# Minibinder variants against an anti-anti-sigma factor

The target is an anti-anti-sigma regulatory factor from Actinomycetes.

Target sequence: MTTPLTLTLGRRPDGTVLLTAVGEIDMSNSRELAAALADTAGPLVLDLTDVEYLDSAGLSVLFPHADRIELIANPLLEPVLTISGLTDLTTVRGT

Starting binder: SITAAAFQKFHRLFADHPGGQEEFLRREHELHREFREKLREGMSREEVRRELRERLLEALEEVFRENLGDSGEYSDEFLEILADFFAPGFFLFN

In silico complex, binder last:
Amino acid sequence: MTTPLTLTLGRRPDGTVLLTAVGEIDMSNSRELAAALADTAGPLVLDLTDVEYLDSAGLSVLFPHADRIELIANPLLEPVLTISGLTDLTTVRGT
Amino acid sequence: SITAAAFQKFHRLFADHPGGQEEFLRREHELHREFREKLREGMSREEVRRELRERLLEALEEVFRENLGDSGEYSDEFLEILADFFAPGFFLFN
């Protein structure tokens, strides 16, 4: 049984790849996020605005891509991203 | 930051121990689920923070000993920092 996670791949008007996640990211579904990131190349915006839960399994998927991604976060996730140190490696903005 | 460095070192130390890394991640997942339930049932955020961190530290100590022994590549302080990393703050801010 996997935790609900919806991933939508798209593009911003400027052509930047946009990956939007909705739901919760944990070890039951982090492979889906890893696969989605692996299927892209170059600069990417990862929109986490509607993500309600993120643990170390999700963070482990993000760290290898930190140098090419920009995160859009929410107030719930900002402390987790800060404590993890991911904000030292990538651009993070709030909504 | 100190926690980012600790998390990266955890991955390096367990690169040749994928079973041990997976075992800890499984324990983390189960603990997070358990304490999310306790928070919903009325346990205070302060008590959840304290107890979850203690439980994660105990799991880290066991997994590290089982996979790396007394190799000298990690310290009790390092494990304390990892415990702070694995107890993500959004449980405590929800």
């Amino acid at each position: 049984m996997t935790t609900p996670l919806t991933l939508t791949l798209g593009r911003r008007p400027d052509g930047t790849v946009l990956l939007t996640a909705v739901g919760e990211i944990d070890m039951s579904n982090s492979r889906e996020l890893a696969a989605a990131l692996a299927d892209t190349a170059g600069p990417l915006v990862l929109d986490l605005t509607d993500v309600e839960y993120l643990d170390s399994a999700g963070l482990s998927v993000l760290f290898p891509h930190a140098d090419r991604i920009e995160l859009i976060a929410n107030p719930l996730l900002e402390p987790v991203l800060t404590i993890s140190g991911l904000t030292d490696l990538t651009t993070v903005r709030g909504t | 930051s100190i926690t980012a460095a600790a998390f990266q070192k955890f991955h390096r130390l367990f690169a040749d121990h994928p079973g041990g890394q997976e075992e800890f991640l499984r324990r983390e997942h189960e603990l997070h689920r358990e304490f999310r339930e306790k928070l919903r049932e009325g346990m205070s955020r302060e008590e959840v923070r304290r107890e979850l961190r203690e439980r994660l530290l105990e799991a880290l100590e066991e997994v590290f000993r089982e996979n790396l022994g007394d190799s000298g590549e990690y310290s009790d302080e390092f494990l304390e920092i990892l415990a702070d990393f694995f107890a993500p703050g959004f449980f405590l801010f929800n």

All structures and binding outcomes here are computed predictions, not measurements.

## Binder helix 4 near target V80

What does A15E/G89P do to the starting binder, the first reference for comparison? Loop residue A15 has no steady target contact, and G89 in helix 4 grazes target V80.

Result: Computed binding stays about level, and neither mutation is kept. E15 and P89 make no lasting contact, which may explain the tolerance.

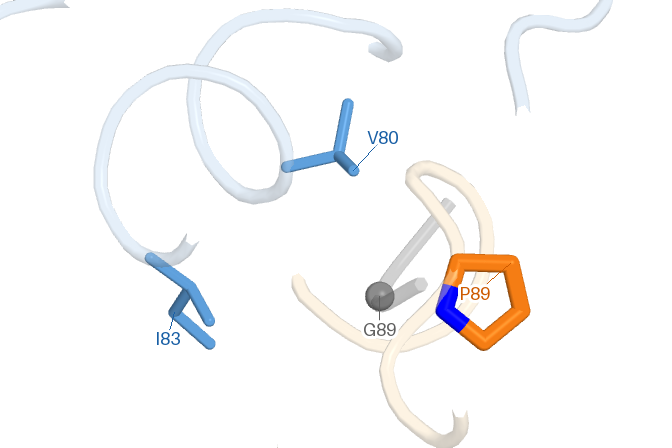
G89P near target V80 and I83, with the old side chain gray, the new one orange and target residues blue. Here and below, any dashes link polar atoms that lie close in one sampled model; a bond that most other predictions lack is treated as absent in the text.

What happens with F90P, which replaces a helix 4 ring resting on target L54 and V80?

Result: Predicted binding hardly changes, so the reference stands. P90 lies against target Y53 and L54, and new contacts from binder helix 2 may offset those lost in and just after helix 4.

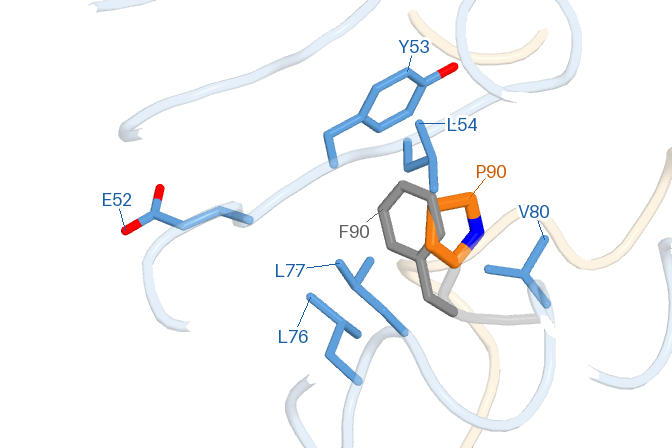
F90P beside target Y53, L54 and V80.

## Around target I83 and Y53

How does T3Y/H11L in helix 1 fare? T3 touches target I83 and hydrogen-bonds to its backbone, while H11 hydrogen-bonds to target S60.

Result: The pair is predicted to boost binding greatly, and this design becomes the reference. Y3 rests on target I83, and L11 on target S60 and F63. The binder shifts, bringing its Q8 against target F63 and the S84 backbone. Better nonpolar packing probably helps, but neither mutation can be credited alone.

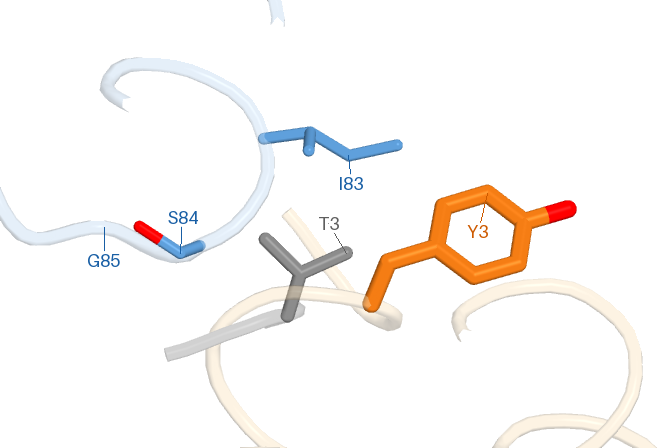
T3Y beside target I83, S84 and G85.

What about H32Y in helix 2, where the histidine hydrogen-bonds to target Y53?

Result: Computed binding is much the same, and the reference keeps H32. Y32 only brushes target Y53, and contacts gained and lost elsewhere seem to balance.

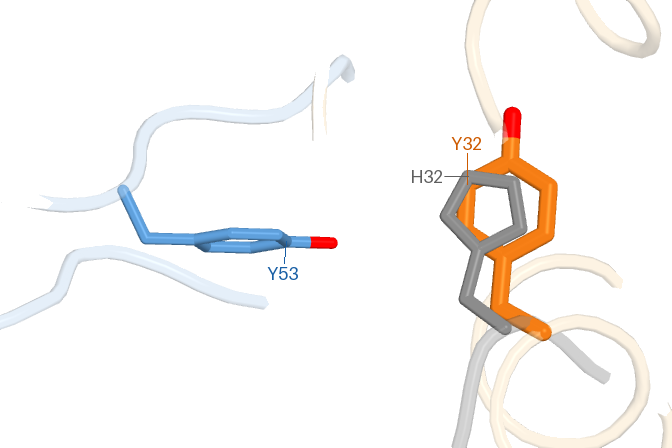
H32Y beside target Y53.

What follows from F85A/F91W in helix 4? F85 lies against target I83 and S84, and F91 against target L54, D55, L59 and V80.

Result: Computed binding goes down sharply, and the design is dropped. No reliable bound arrangement emerges. A gap left by alanine or crowding by tryptophan could be responsible.

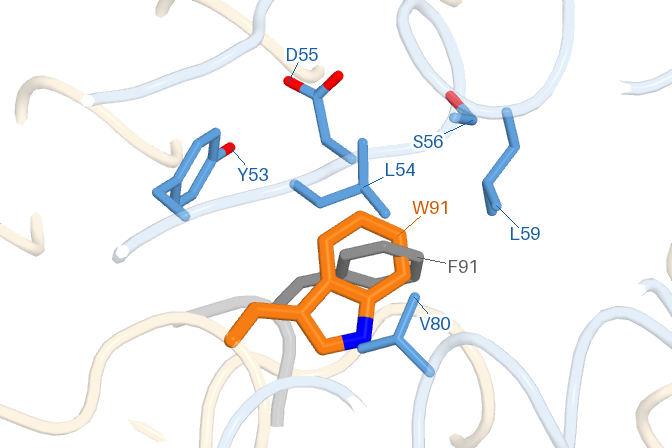
F91W among target L54, D55, L59 and V80.

How does P88I compare with the reference, whose helix 4 proline has no steady target contact?

Result: This single mutation is predicted to strengthen binding greatly and is carried forward. I88 meets target I83, while binder L92 gains contact with target P79 and V80. Isoleucine likely adds hydrophobic packing, and removing proline may also steady the helix.

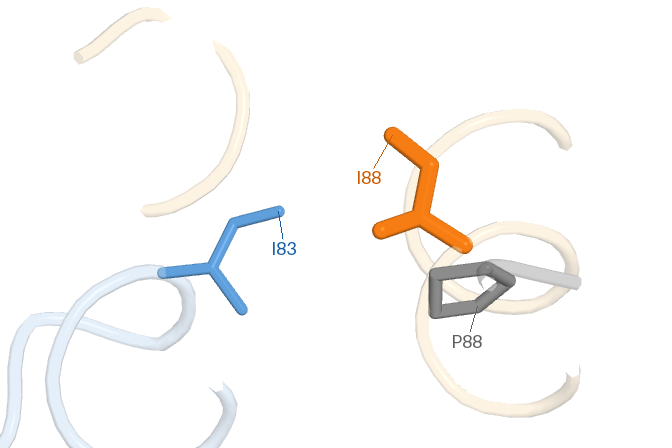
P88I beside target I83.

## Binder helix 1 near target F63

What does Q8A/I88L do? Q8 in helix 1 touches target F63 and hydrogen-bonds to the backbone of target S84, while I88 rests on target I83.

Result: The pair is predicted to diminish binding and is not kept. L88 still reaches target I83, but A8 loses both partners. That loss is a plausible cause, though leucine's different shape may contribute.

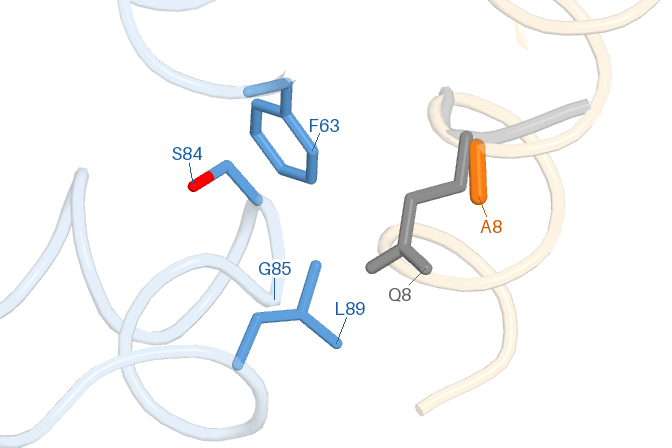
Q8A near target F63, S84 and G85.

How does helix 1 respond to F7Y/L11P? F7 sits against target L59, F63 and S84, and L11 against target S60 and F63.

Result: Computed binding goes down steeply, with no dependable model of the complex, and the reference holds. Proline may disrupt the helix, and tyrosine's hydroxyl may be hard to bury on this largely nonpolar patch.

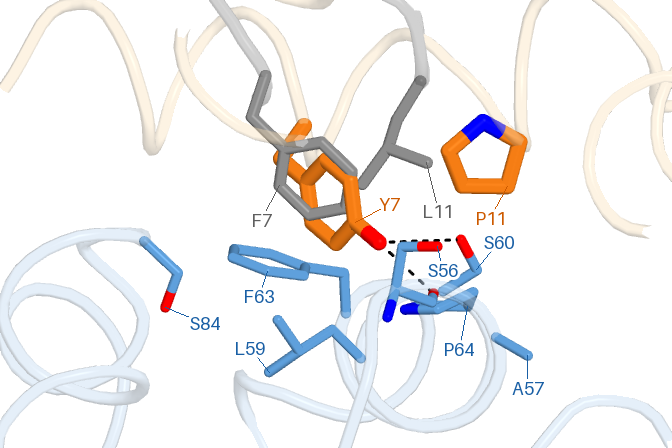
F7Y/L11P near target L59, S60, F63 and S84.

## Binder helix 2 near target M27 and S56

What comes of E22R/L31I in helix 2? E22 leans on target M27, while L31 has no regular target partner.

Result: Predicted binding is essentially unchanged, and neither mutation is adopted. R22 still touches target M27 and I31 stays out of contact, suggesting that the charge at binder position 22 matters little.

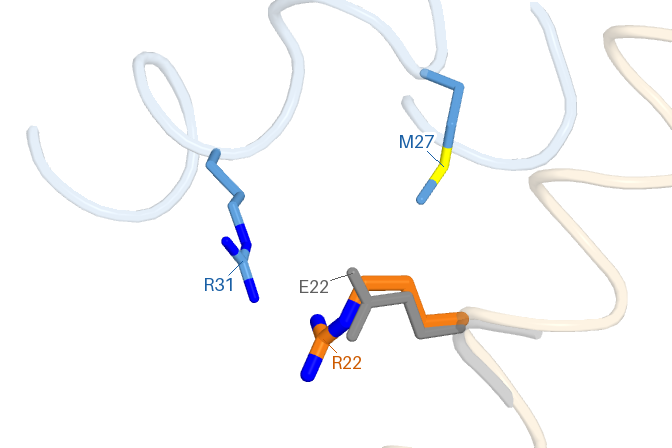
E22R near target M27 and R31.

What is the effect of F7L/L25R? F7 covers target L59, F63 and S84, and L25 in helix 2 covers target S56 and A57.

Result: The design is predicted to weaken binding severely and is set aside. The binder cannot be placed with confidence. Leucine may underfill the ring's space, or arginine may bury a charge without a partner.

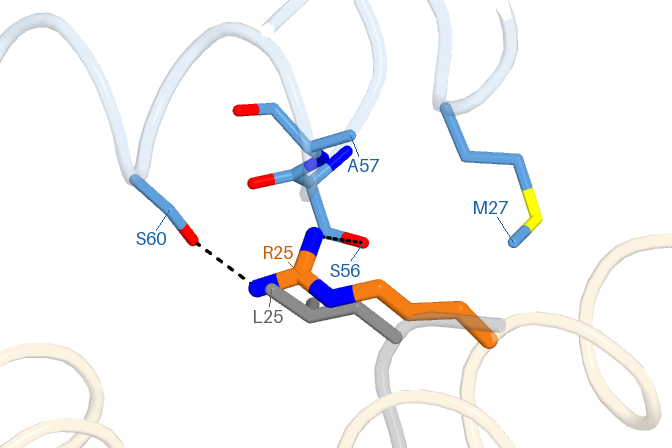
L25R near target M27, S56 and A57.

And L25T/E28Q? L25 lies over target S56 and A57, and its helix neighbor E28 hydrogen-bonds to that same serine.

Result: Computed binding goes far down, leaving the reference in place. Q28 keeps the hydrogen bond, but T25 touches target M27 instead, and two other helix 2 contacts disappear. The shorter, polar threonine is the likelier cause, though it is not tested alone.

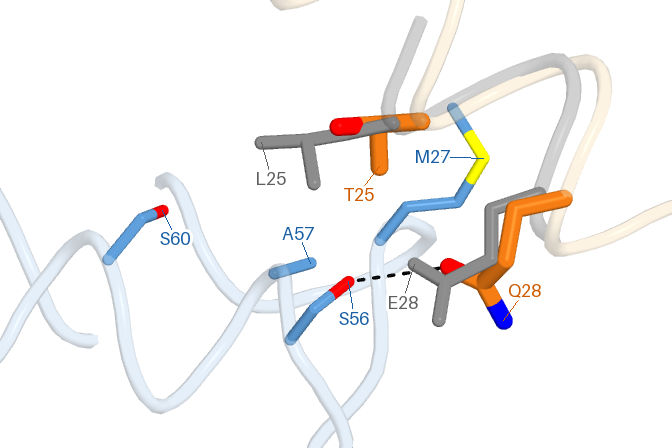
L25T/E28Q near target M27, S56 and A57.

## The target surface spanning Y53, V80 and I83

What happens with F7L/F93S? F7 contacts target L59, F63 and S84, while F93 at the end of helix 4 spans target Y53, L54, L76, L77 and V80.

Result: Removing both rings is predicted to diminish binding greatly, and the design is discarded. Without a trustworthy bound structure, the cause is uncertain. F7L appears in two large losses, making it a suspect.

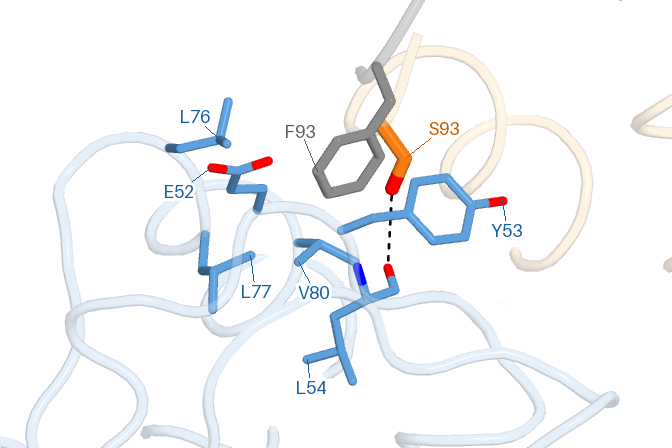
F93S among target Y53, L54, L76, L77 and V80.

What does E28A/I88A do, given that E28 hydrogen-bonds to target S56 and I88 presses on target I83?

Result: Computed binding goes down, so the reference remains. A28 loses the hydrogen bond and A88 scarcely reaches target I83. Either loss could account for the decline.

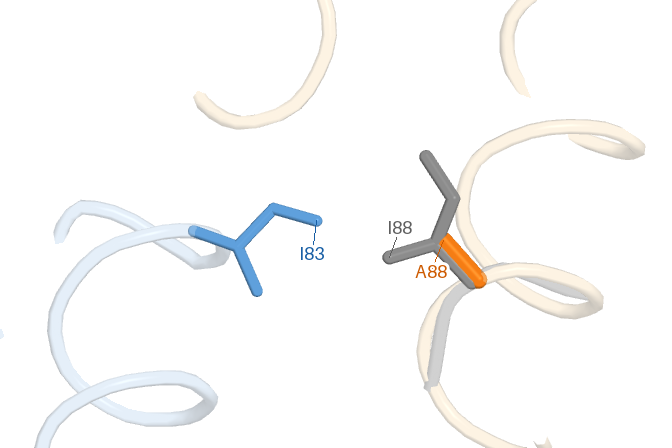
I88A beside target I83.

How does Q21V/R36L in helix 2 fare? Q21 only skims target S60, and R36 only skims target Y53.

Result: The pair is predicted to weaken binding and is left behind. Neither new side chain holds a target contact. The original contacts are so light that they do not readily explain the loss.

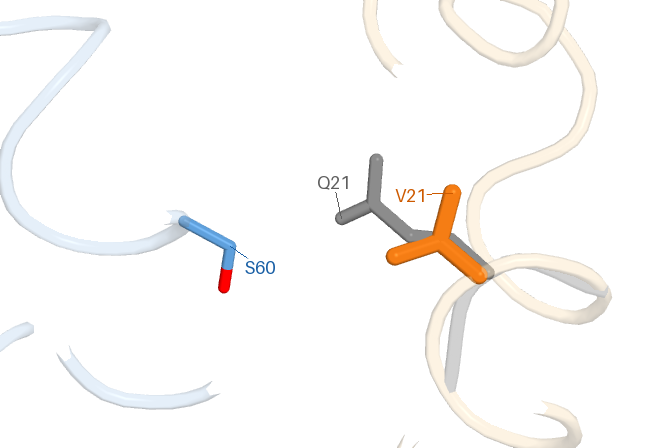
Q21V near target S60.

What about F85W/L92A in helix 4? F85 rests on target I83 and S84, and L92 on target P79 and V80.

Result: Computed binding goes down by a wide margin, and the reference is retained. W85 contacts target S56, L59 and S84 but leaves I83, and A92 falls out of contact. Both mutations may uncover the target's hydrophobic stretch from P79 to I83.

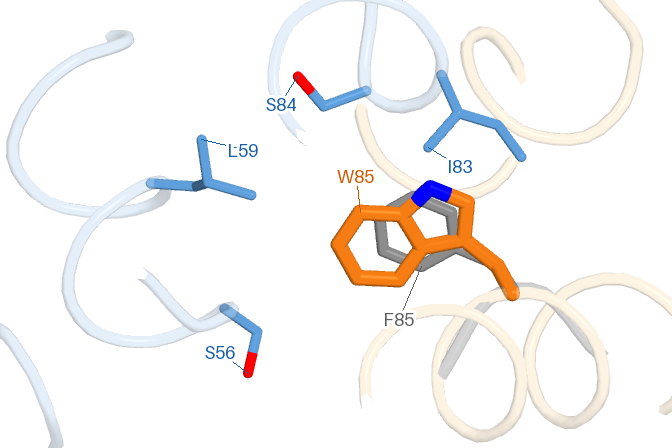
F85W among target S56, L59, I83 and S84.

How does H32I/G89V compare? In the reference, H32 just brushes target Y53, and G89 has no steady target contact.

Result: Computed binding goes up, making this design the reference. V89 settles against target D55 and V80, I32 grazes target Y53 and D55, and binder R36 now leans on that tyrosine. Valine plausibly fills space that glycine leaves empty, although the two mutations are not separated.

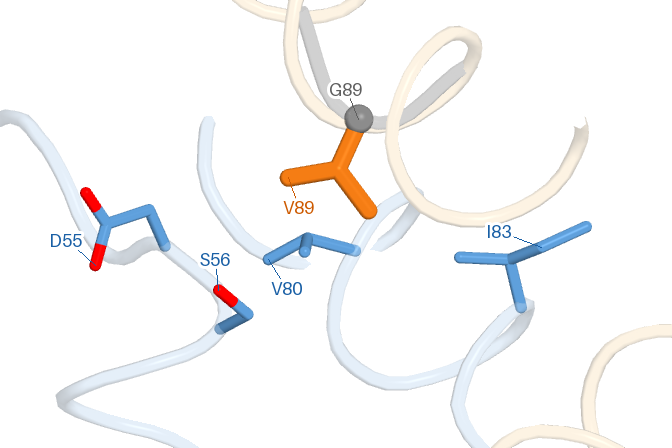
G89V near target D55 and V80.

What follows from E22D/F93G? E22 now forms a salt bridge with target R31, and F93 spans target Y53, L54, L76, L77 and V80.

Result: Predicted binding holds roughly steady, and the reference is unchanged. D22 merely grazes target M27, and G93 target Y53. The contacts do not explain why so much can be lost, but the tolerance hints that F7L is the costly half of F7L/F93S.

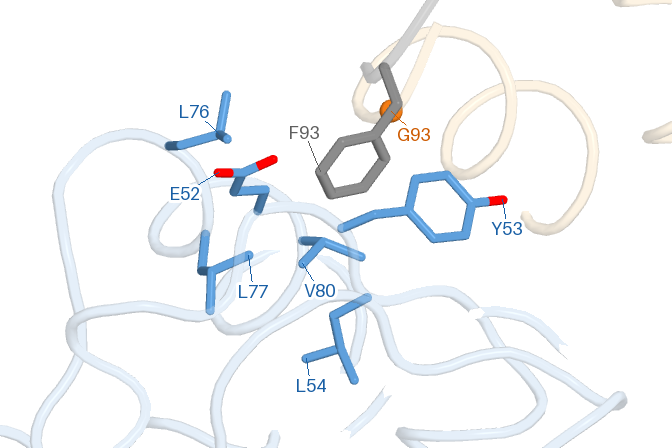
F93G near target Y53, L54, L76, L77 and V80.

## Binder helices 1 and 2

What does A4L/I32L do? A4 in helix 1 shares a backbone-to-backbone hydrogen bond with target I83, and I32 lightly touches target Y53 and D55.

Result: The pair is predicted to diminish binding and is not adopted. L4 keeps the bond and adds contacts with target S84 and G85, while L32 keeps the same light touches. Binder R36 loses its packing on target Y53, but the contacts give no clear explanation.

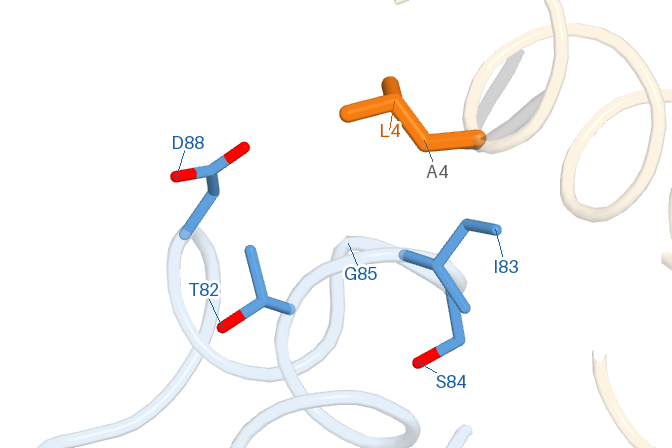
A4L beside target I83, S84 and G85.

What is the effect of L25F/R36M in helix 2? L25 covers target M27, S56 and A57, and R36 leans on target Y53.

Result: Computed binding is about the same, so the reference stands. F25 keeps leucine's partners and adds target S60, while M36 makes no steady contact. Both mutations may be tolerated, or a gain may cancel a loss.

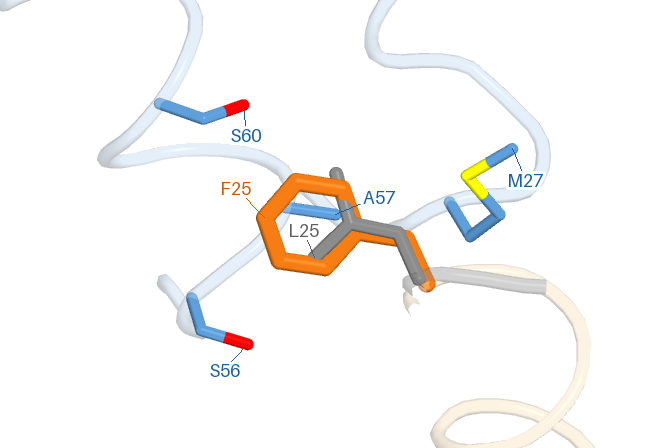
L25F among target M27, S56, A57 and S60.

## The whole interface

The best design overall carries T3Y/H11L/H32I/P88I/G89V and is predicted to bind far more strongly than the start.

Its sequence: SIYAAAFQKFLRLFADHPGGQEEFLRREHELIREFREKLREGMSREEVRRELRERLLEALEEVFRENLGDSGEYSDEFLEILADFFAIVFFLFN

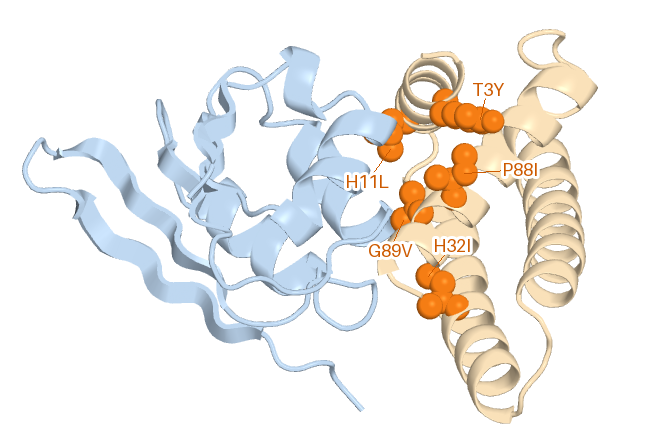
The final complex, with the target pale blue, the binder pale orange and side chains that differ from the start as orange spheres.

The predictions favor hydrophobic side chains over two target patches. Around target L59 and F63, they favor binder F7 and L11, with Q8 hydrogen-bonding to the target backbone nearby. Along target P79 to S84, they favor aromatic Y3 and F85 and aliphatic I88, V89 and L92 on the binder. The case for I88 is clearest because it is tested alone, while the others rest on paired mutations.

On binder helix 2, the predictions favor a sizable nonpolar residue at position 25, leucine or phenylalanine, and a hydrogen-bond partner for target S56 at position 28. Binder positions 22, 90 and 93 appear more forgiving.

The models suggest avoiding replacements for binder F7 or F85, proline within helix 1, polar or charged residues at position 25, and alanine at positions 8, 88 or 92.